User: The target is the aspartate carbamoyltransferase catalytic chain from Burkholderiaceae, possibly just one domain of it.

Target sequence: MTTTKRIVQTQQDFLLAAMATLGMTQTEFAKRLSVADKTLEKWLAPTGGADFTALPDVVWTFVREILAWSEKKG

Starting antibody Fv, each chain numbered sequentially: VH: EVQLVESGGGLVQPGRSLRLSCAASGFEFKYATLHWVRQVPGKGLEWVSGIKPYGRIIGYVKSVKGRFTISRDNAKNSLYLQMNSLRAEDTALYYCVKAMLTFDGTQYLDSWGQGTLVTVSS VL: DIQMTQSPSTLSASVGDRVTITCRASQSIYDDLAWYQQKPGKAPKFLIYKASRLYRGTPSRFSGSGDGTEFSLTISSLQPDDFATYYCLEAYTEFYTFGQGTKVEIK

Structure prediction before any mutation:
Amino acid sequence: MTTTKRIVQTQQDFLLAAMATLGMTQTEFAKRLSVADKTLEKWLAPTGGADFTALPDVVWTFVREILAWSEKKG
Amino acid sequence: EVQLVESGGGLVQPGRSLRLSCAASGFEFKYATLHWVRQVPGKGLEWVSGIKPYGRIIGYVKSVKGRFTISRDNAKNSLYLQMNSLRAEDTALYYCVKAMLTFDGTQYLDSWGQGTLVTVSS
Amino acid sequence: DIQMTQSPSTLSASVGDRVTITCRASQSIYDDLAWYQQKPGKAPKFLIYKASRLYRGTPSRFSGSGDGTEFSLTISSLQPDDFATYYCLEAYTEFYTFGQGTKVEIK
């Protein structure tokens, strides 16, 4: 028996889902991440496009930590 | 607060069409992944379809593929389900549902509307 | 396709009882499992995610356990508000499969 995770997330899907979950606009999320609005725009740009920039591993981790913090009772 | 309000349900004859709507508020709709989940009276819950923020369709449950179309209008904060060639088996309460991303990357169905009832009967 | 099987289908219990509901997946879903509570005429209410984590607002008498294929939901001391139908959900896929439900009834 083979187990296979079927969910595939692009960096764009991940970032959009994070914004939706945290209830933040794109500008608010860029501020939370301490990056320029344009930096977040490049991370959200279509993969393979001229404006695309790969999401750094440290940012993946940082967004996961923000989500974990939000899930705890404040 | 998150609100999801479904409408467009009703009594229809087999073979007819119906369009469901879901009006959303209290979150950034354009960034959310949305789903339709249905519940046949006296039975459990069944995922029907889902759609990602850019309008990329996740898919459809096998029994509705080719007959139902999910869509969204981000300007109106609205999710839709176009249901064609309706069958008695499609009789159910249809819920509009929002996904939540958790820290480990898994998405769960956290916010549900009240549902809109579709009855397909002669 | 992943199949989710709950047991029992119906459970009769009294206020104060310890209640355990089980859910079994046809293949490993790791800990990508949620529990929902539904009362008649109401939408399902999100209780537990990641097999064991309480969603915000879920009473502490609820707990979840398991990973892989075997999962359980436990209510440590059943309250009147807890008579409802409970569903497990696999979130391992984007196609979400629910268990068939377990109805918890008085007596």
């Amino acid at each position: 028996m083979t187990t296979t995770k079927r969910i595939v997330q692009t960096q764009q899907d991940f970032l959009l889902a994070a914004m939706a979950t945290l209830g933040m606009t794109q500008t608010e999320f860029a501020k939370r991440l301490s990056v320029a609005d344009k930096t977040l725009e490049k991370w959200l740009a279509p993969t393979g496009g001229a404006d695309f920039t790969a999401l750094p591993d440290v940012v993946w981790t940082f967004v996961r930590e923000i989500l974990a913090w939000s899930e705890k009772k404040g | 607060e998150v609100q999801l309000v479904e409408s467009g349900g009703g009594l229809v004859q087999p073979g007819r069409s119906l369009r469901l709507s879901c009006a959303a508020s209290g979150f950034e709709f354009k960034y959310a992944t949305l789903h339709w989940v249905r519940q046949v009276p006296g039975k459990g819950l069944e995922w029907v379809s889902g759609i990602k923020p850019y309008g990329r369709i996740i898919g459809y449950v096998k029994s509705v593929k080719g007959r139902f179309t999910i869509s969204r209008d981000n300007a109106k904060n609205s999710l839709y389900l176009q249901m064609n060639s309706l069958r008695a088996e499609d009789t159910a309460l249809y819920y509009c549902v929002k996904a939540m991303l958790t820290f480990d990357g898994t998405q769960y169905l956290d916010s549900w509307g009240q549902g809109t009832l579709v009855t397909v009967s002669s | 396709d992943i199949q989710m099987t709950q047991s029992p289908s119906t459970l009769s219990a009294s206020v104060g009882d310890r209640v355990t509901i089980t859910c079994r997946a046809s293949q490993s879903i790791y800990d990508d499992l949620a529990w929902y509570q539904q009362k008649p005429g109401k939408a399902p209410k999100f209780l537990i995610y990641k097999a064991s984590r309480l969603y915000r607002g879920t009473p502490s008498r609820f707990s979840g356990s398991g990973d892989g294929t075997e999962f359980s939901l436990t209510i440590s001391s059943l309250q009147p508000d807890d008579f409802a139908t409970y569903y497990c959900l696999e979130a391992y896929t984007e196609f979400y499969t629910f268990g068939q439900g377990t109805k918890v009834e008085i007596k």

Every statement about binding rests on a computed assessment of a predicted structure, and nothing is measured.

What does heavy Gly105His do to the starting design?

Advisor: The mutant ranks far worse. Heavy Gly105, in CDR-H3, hydrogen-bonds through its backbone to target Gln9, and with histidine there is no reliable pose. Glycine takes little room and allows unusual backbone angles, so a bulky ring may crowd the site or reshape the loop. The starting design remains the baseline.

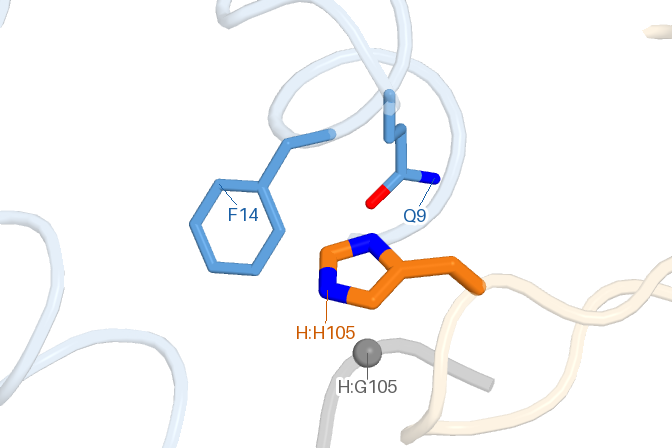
Heavy Gly105His near target Gln9 and Phe14, with the old side chain gray, the new one orange and target residues blue. The close-ups each come from a single predicted structure, whose polar contacts are dashed; the text goes by what most predictions agree on, which may be fewer bonds.

User: What about heavy Arg56Lys/heavy Leu101Lys/light Asp32Trp?

Advisor: Predicted affinity decreases sharply, so these are dropped. In the baseline, heavy Arg56 forms a salt bridge with target Asp13, and light Asp32 with target Lys5. Heavy Leu101 rests against target Phe14, Ala17, Ala18 and Leu67. The mutant cannot be placed with confidence. Burying lysine's charge in that hydrophobic patch is a plausible cost, though any of the three mutations could contribute.

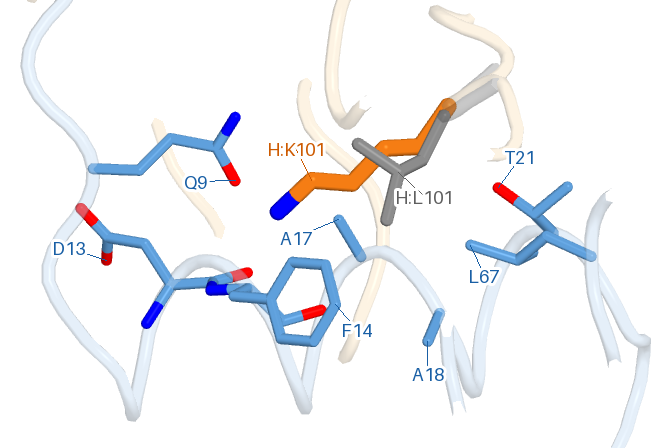
Heavy Leu101Lys, laid onto the baseline pose, with target Phe14, Ala17, Ala18 and Leu67.

User: And heavy Pro53Ile/light Arg56Lys?

Advisor: This pair ranks far below the baseline and is discarded. Heavy Pro53, in CDR-H2, sits against target Leu16, while light Arg56, in CDR-L2, hydrogen-bonds to the backbone of target Ser70. Isoleucine lacks proline's rigidity, and lysine offers fewer hydrogen-bonding options than arginine. Either might matter, but the mutant's pose is too uncertain to tell.

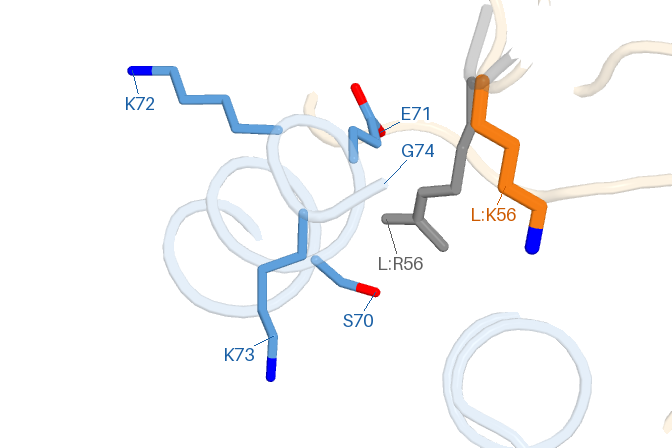
Light Arg56Lys beside target residues Ser70 through Gly74.

User: How does heavy Tyr31Phe/heavy Leu101Phe/light Glu94Gln fare?

Advisor: It ranks much worse, and the baseline stays. Heavy Tyr31, in CDR-H1, covers target Leu16, Met19, Ala20 and Thr25 and hydrogen-bonds to the backbone of target Gln26. Phenylalanine lacks its hydroxyl, and at heavy 101 the same ring may be too large. Light Glu94 has no stable contact to lose. With no dependable model of the mutant complex, these explanations remain guesses.

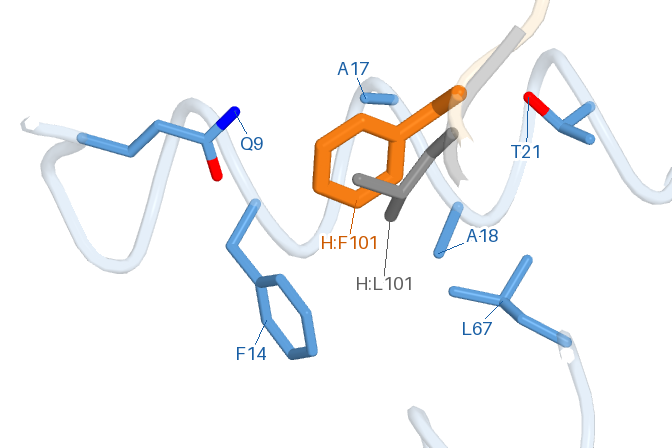
Heavy Leu101Phe among target Phe14, Ala17, Ala18, Thr21 and Leu67.

User: What happens with heavy Glu28Gly/heavy Phe103Ile/light Thr93Pro?

Advisor: Predicted affinity decreases, and none is kept. Heavy Glu28 touches target Thr25. Heavy Phe103 lies on target Leu67 and Ala68, its backbone hydrogen-bonding to target Glu71. The mutant's placement is uncertain, but glycine and isoleucine both offer less surface. Light Thr93 makes no lasting contact, although proline there could bend CDR-L3.

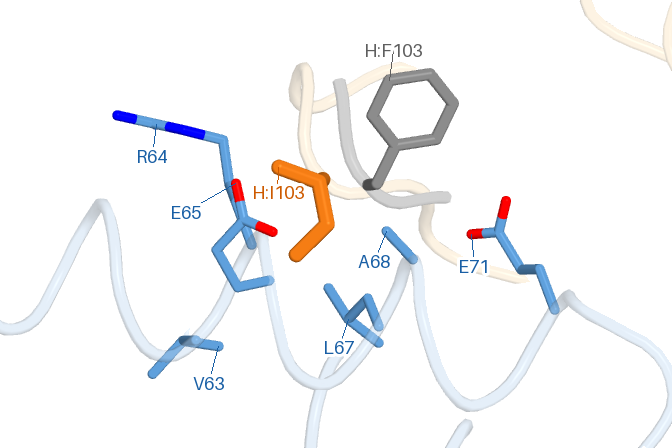
Heavy Phe103Ile, overlaid on the baseline pose, near target Leu67, Ala68 and Glu71.

User: What about heavy Met100Arg alone?

Advisor: It ranks better and becomes the baseline. Methionine at this CDR-H3 position only grazes target Thr21, whereas arginine packs against it, probably helped by its longer reach. No salt bridge to the arginine appears. Elsewhere, heavy Lys52 settles against target Asp13, already its salt-bridge partner, and heavy Glu28 loses its packing on target Thr25.

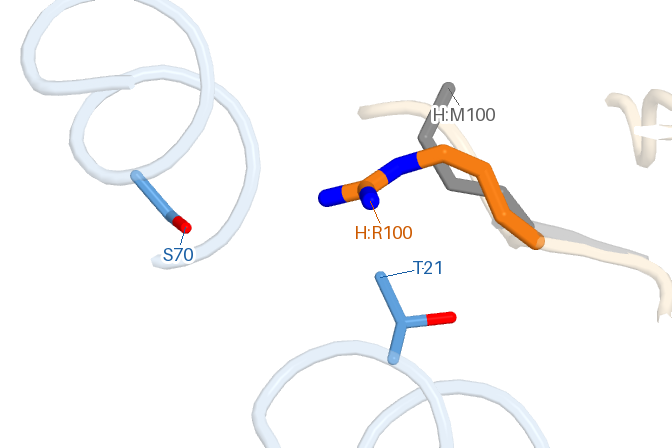
Heavy Met100Arg with target Thr21 and Ser70.

User: What does heavy Leu101Ile/light Asp32Met do?

Advisor: Predicted affinity increases, and both mutations join the baseline. Heavy Ile101 retains leucine's hydrophobic partners and its backbone hydrogen bond to target Thr21. In CDR-L1, Asp32 gives up salt bridges with target Lys5 and Arg6, and methionine lies against Arg6 instead. Light Ile2 and Gln27 also gain contact with target Thr4. Exposed salt bridges often contribute little, so closer packing along this target loop may outweigh them, but neither mutation can be credited alone.

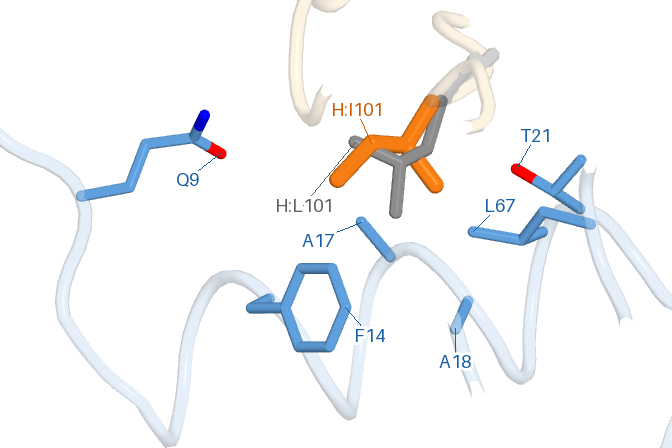
Heavy Leu101Ile with target Phe14, Ala17, Ala18, Thr21 and Leu67.

User: And light Tyr49Lys?

Advisor: The mutant ranks far worse and is set aside. This framework tyrosine both packs against target Glu71 and hydrogen-bonds to it. Lysine makes a salt bridge instead, but packing disappears between heavy Phe103 and target Glu71, heavy Ile101 and target Ala18, and light Ile2 and target Thr4. The ring seems to support the surrounding interface in a way that a flexible charged chain cannot.

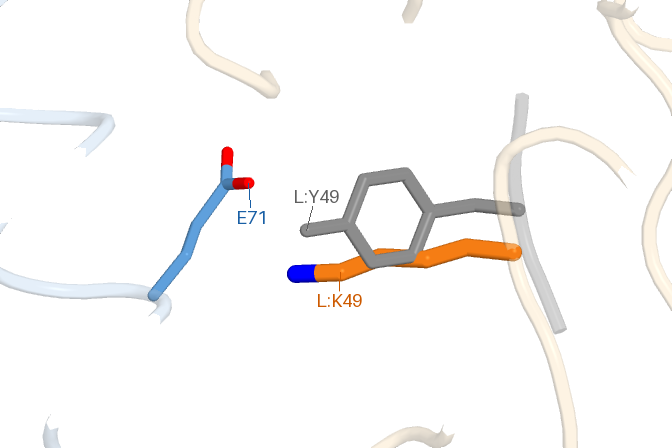
Light Tyr49Lys beside target Glu71.

User: How about heavy Gln107Leu/light Thr93Ser?

Advisor: Predicted affinity is essentially unchanged, so the baseline stands. Heavy Gln107 hydrogen-bonds to target Gln9, while leucine merely brushes Gln9 and Ala17. Light 93 skims target Thr4 and Lys5 as either residue. Light Tyr92 gains packing on target Lys5, and heavy Ile101 loses it on target Ala18. These shifts may offset each other, or each may be minor.

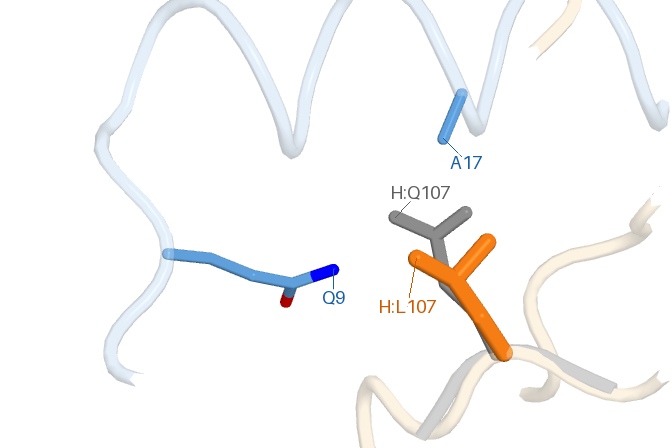
Heavy Gln107Leu near target Gln9 and Ala17.

User: What comes of heavy Glu28Gln/light Thr93Ser/light Tyr96Arg?

Advisor: Together they rank better, and all three are carried into the baseline. Heavy Glu28 has only glancing contact with target Met24 and Thr25, but glutamine packs along the loop from Gly23 to Thr25. A neutral amide may be easier to bury there than a carboxylate. Light Ser93 and Arg96 each pick up faint contact with target Ile7, and light Tyr92 again meets target Lys5. Glutamine makes the clearest new contacts, though its share of the gain is unknown.

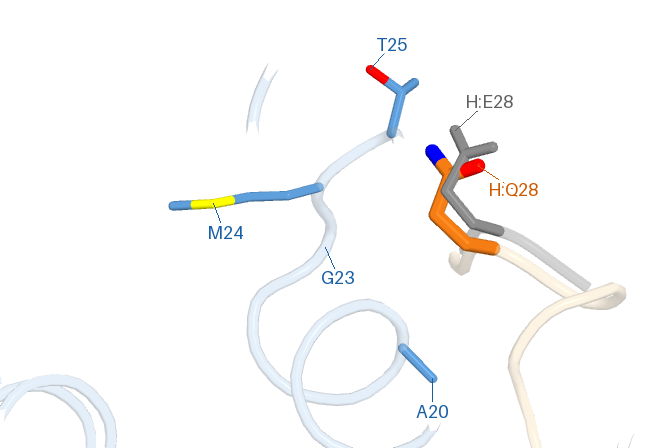
Heavy Glu28Gln with target Ala20, Gly23, Met24 and Thr25.

User: What about heavy Ala32Leu?

Advisor: A large decrease in predicted affinity follows, so alanine stays. It just reaches target Ala20, whereas leucine presses on both Ala17 and Ala20. The neighbors rearrange: heavy Gln28 trades its packing on target Gly23 and Met24 for Ala20 and a hydrogen bond to the Met24 backbone, and heavy Tyr31 leaves target Thr25. Heavy Lys52 gains a hydrogen bond to the backbone of target Val8. Despite the new contacts, leucine probably wedges CDR-H1 out of its preferred fit.

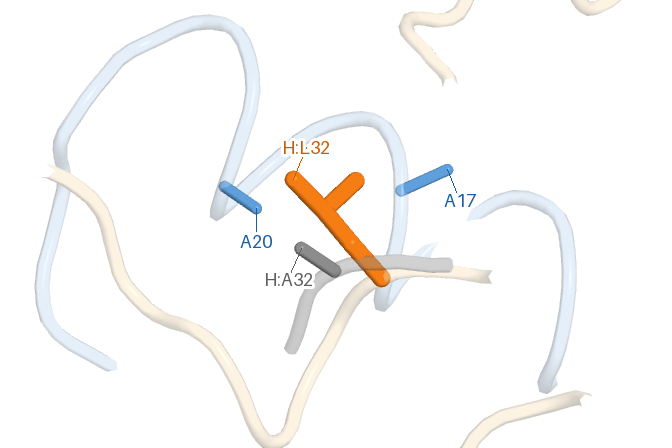
Heavy Ala32Leu facing target Ala17 and Ala20.

User: And heavy Ala32Ser/heavy Thr102Pro?

Advisor: That mutant ranks much worse and is not retained. In the baseline, heavy Ala32 lies near target Ala20 and heavy Thr102 rests on target Glu71. No trustworthy pose emerges after the change. Proline could distort CDR-H3 between the anchoring residues 101 and 103, while serine puts a hydroxyl beside a nonpolar surface. Their effects cannot be separated.

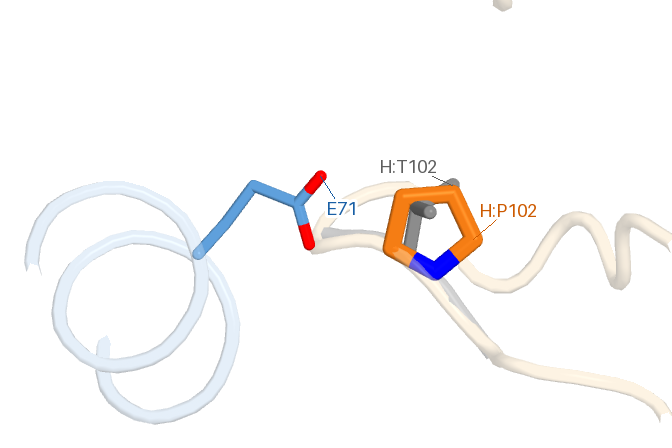
Heavy Thr102Pro next to target Glu71.

User: How does heavy Tyr31Lys/light Ser93Ile compare?

Advisor: Predicted affinity decreases steeply, leaving the baseline as it is. Lysine replaces the broad ring over target Leu16, Met19 and Ala20 with a narrow, charged chain. Isoleucine adds bulk where light Ser93 skirts target Thr4, Lys5 and Ile7. Losing tyrosine looks the likelier cause, but the prediction settles on no convincing pose to check this against.

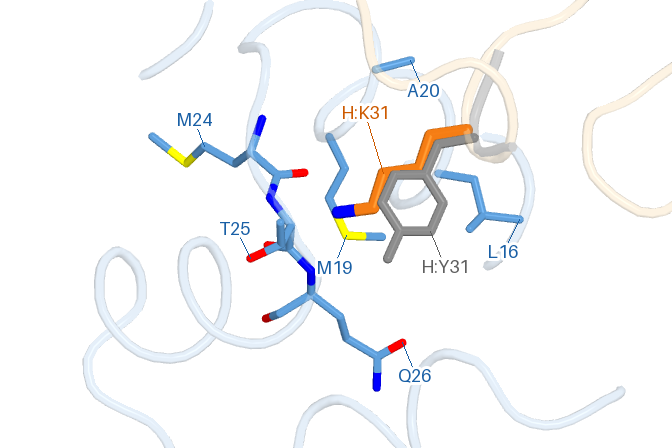
Heavy Tyr31Lys, superimposed on the baseline pose, with target Leu16, Met19, Ala20, Thr25 and Gln26.

User: What about heavy Tyr31Phe/heavy Ala32Ser/heavy Phe103Leu?

Advisor: It ranks far worse, so the baseline holds. Heavy Phe31 keeps target Leu16, Met19 and Ala20 but loses Thr25 and the hydrogen bond to the Gln26 backbone. Heavy Ser32 grazes target Ala20 just as alanine does. Heavy Leu103 still contacts target Ala68 and Glu71 but no longer reaches Leu67. The tyrosine hydroxyl and the larger ring at 103 may therefore both matter, although neither is tested alone.

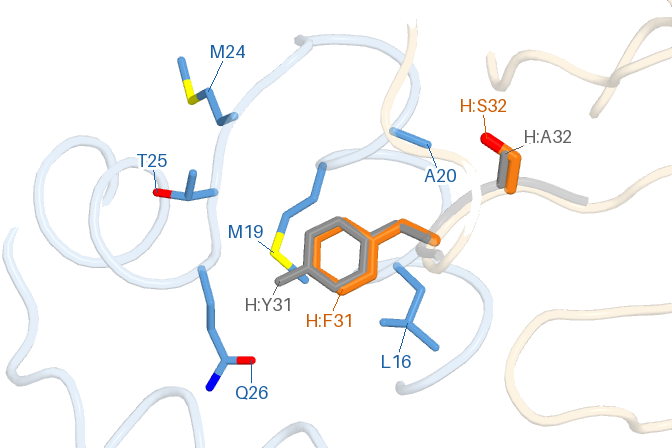
Heavy Tyr31Phe/heavy Ala32Ser near target Leu16, Met19, Ala20, Thr25 and Gln26.

User: What does heavy Thr102Ile/light Ser93Trp/light Glu94Val do?

Advisor: Predicted affinity decreases greatly, and these are left out. Heavy Ile102 sits on target Glu71, as threonine does. Light Trp93 packs against target Lys5, and light Val94 extends glutamate's contact with target Ile7 to Lys5 and Arg6, adding a backbone hydrogen bond to Lys5. However, light Asp1 and Gln27 lose their hydrogen bonds to target Thr4, and heavy Ile101 loses target Ala18. The target loop may be displaced, but the contacts do not fully explain so large a drop.

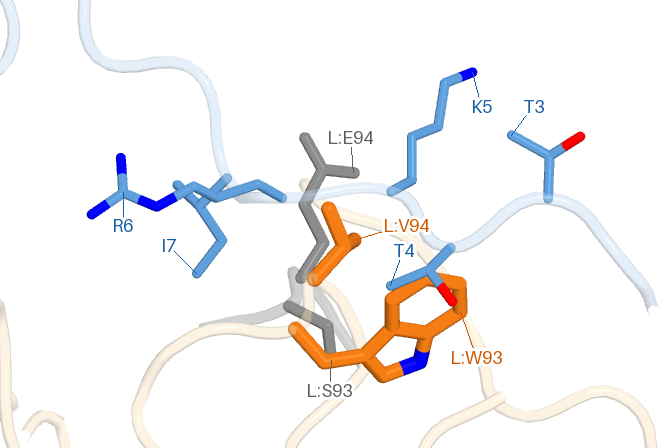
Light Ser93Trp/light Glu94Val along target residues Thr3 through Ile7.

User: And heavy Ile101Leu/light Met32Asp/light Ser93Thr?

Advisor: The mutant ranks worse, and the baseline is kept. All three restore starting residues. Heavy Leu101 has the same partners as isoleucine, light Asp32 replaces packing on target Arg6 with a salt bridge, and light Thr93 rests on target Thr4. Meanwhile, heavy Thr102 loses target Glu71, light Ile2 loses target Thr4, and light Tyr92 loses target Lys5. Again, the salt bridge does not appear to compensate for lost packing.

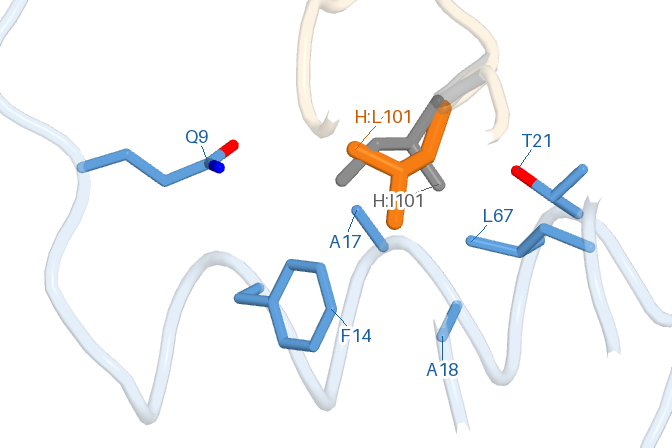
Heavy Ile101Leu with target Phe14, Ala17, Ala18, Thr21 and Leu67.

User: Which design is best overall?

Advisor: The one carrying heavy Glu28Gln/heavy Met100Arg/heavy Leu101Ile/light Asp32Met/light Thr93Ser/light Tyr96Arg. It ranks far better than the starting design, and its interface is predicted with confidence.

Final sequences: VH: EVQLVESGGGLVQPGRSLRLSCAASGFQFKYATLHWVRQVPGKGLEWVSGIKPYGRIIGYVKSVKGRFTISRDNAKNSLYLQMNSLRAEDTALYYCVKARITFDGTQYLDSWGQGTLVTVSS VL: DIQMTQSPSTLSASVGDRVTITCRASQSIYDMLAWYQQKPGKAPKFLIYKASRLYRGTPSRFSGSGDGTEFSLTISSLQPDDFATYYCLEAYSEFRTFGQGTKVEIK

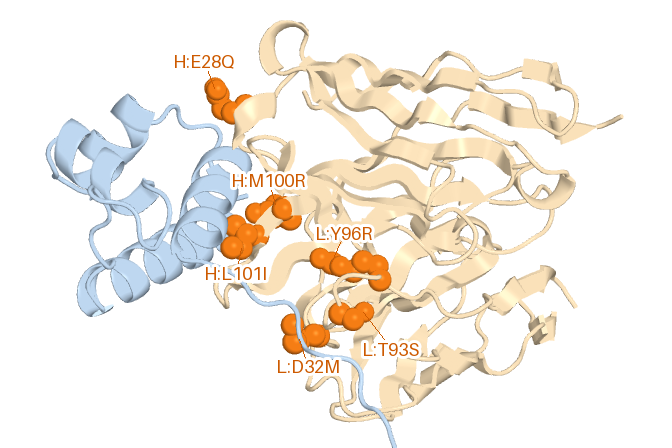
The whole final complex, with the target pale blue, the binder pale orange and side chains that differ from the start as orange spheres.

User: What does this target want from a binder?

Advisor: The predictions favor close-fitting hydrophobic side chains on its helices. Heavy 101 suits a branched aliphatic residue, best represented by isoleucine, against target Phe14, Ala17, Ala18 and Leu67. Heavy 103 suits phenylalanine over target Leu67 and Ala68. Heavy 31 suits tyrosine, which covers target Leu16, Met19 and Ala20 while bonding to the Gln26 backbone.

Around that core, the best design keeps heavy Lys52 and Arg56 paired with target Asp13, and has heavy Gln28 along target Gly23 to Thr25 and light Met32 against target Arg6. Several of these preferences come from combined mutations and are tentative. Single mutations give firmer support for heavy Arg100 at target Thr21, light Tyr49 at target Glu71, and the small residues heavy Ala32 and Gly105.

The predictions argue against adding bulk at those two small positions or trading the light 49 ring for a salt bridge. Less certainly, they disfavor lysine at heavy 31 or 101 and proline at heavy 102. Extra contacts at one position can still come with lower predicted affinity when neighboring residues lose theirs.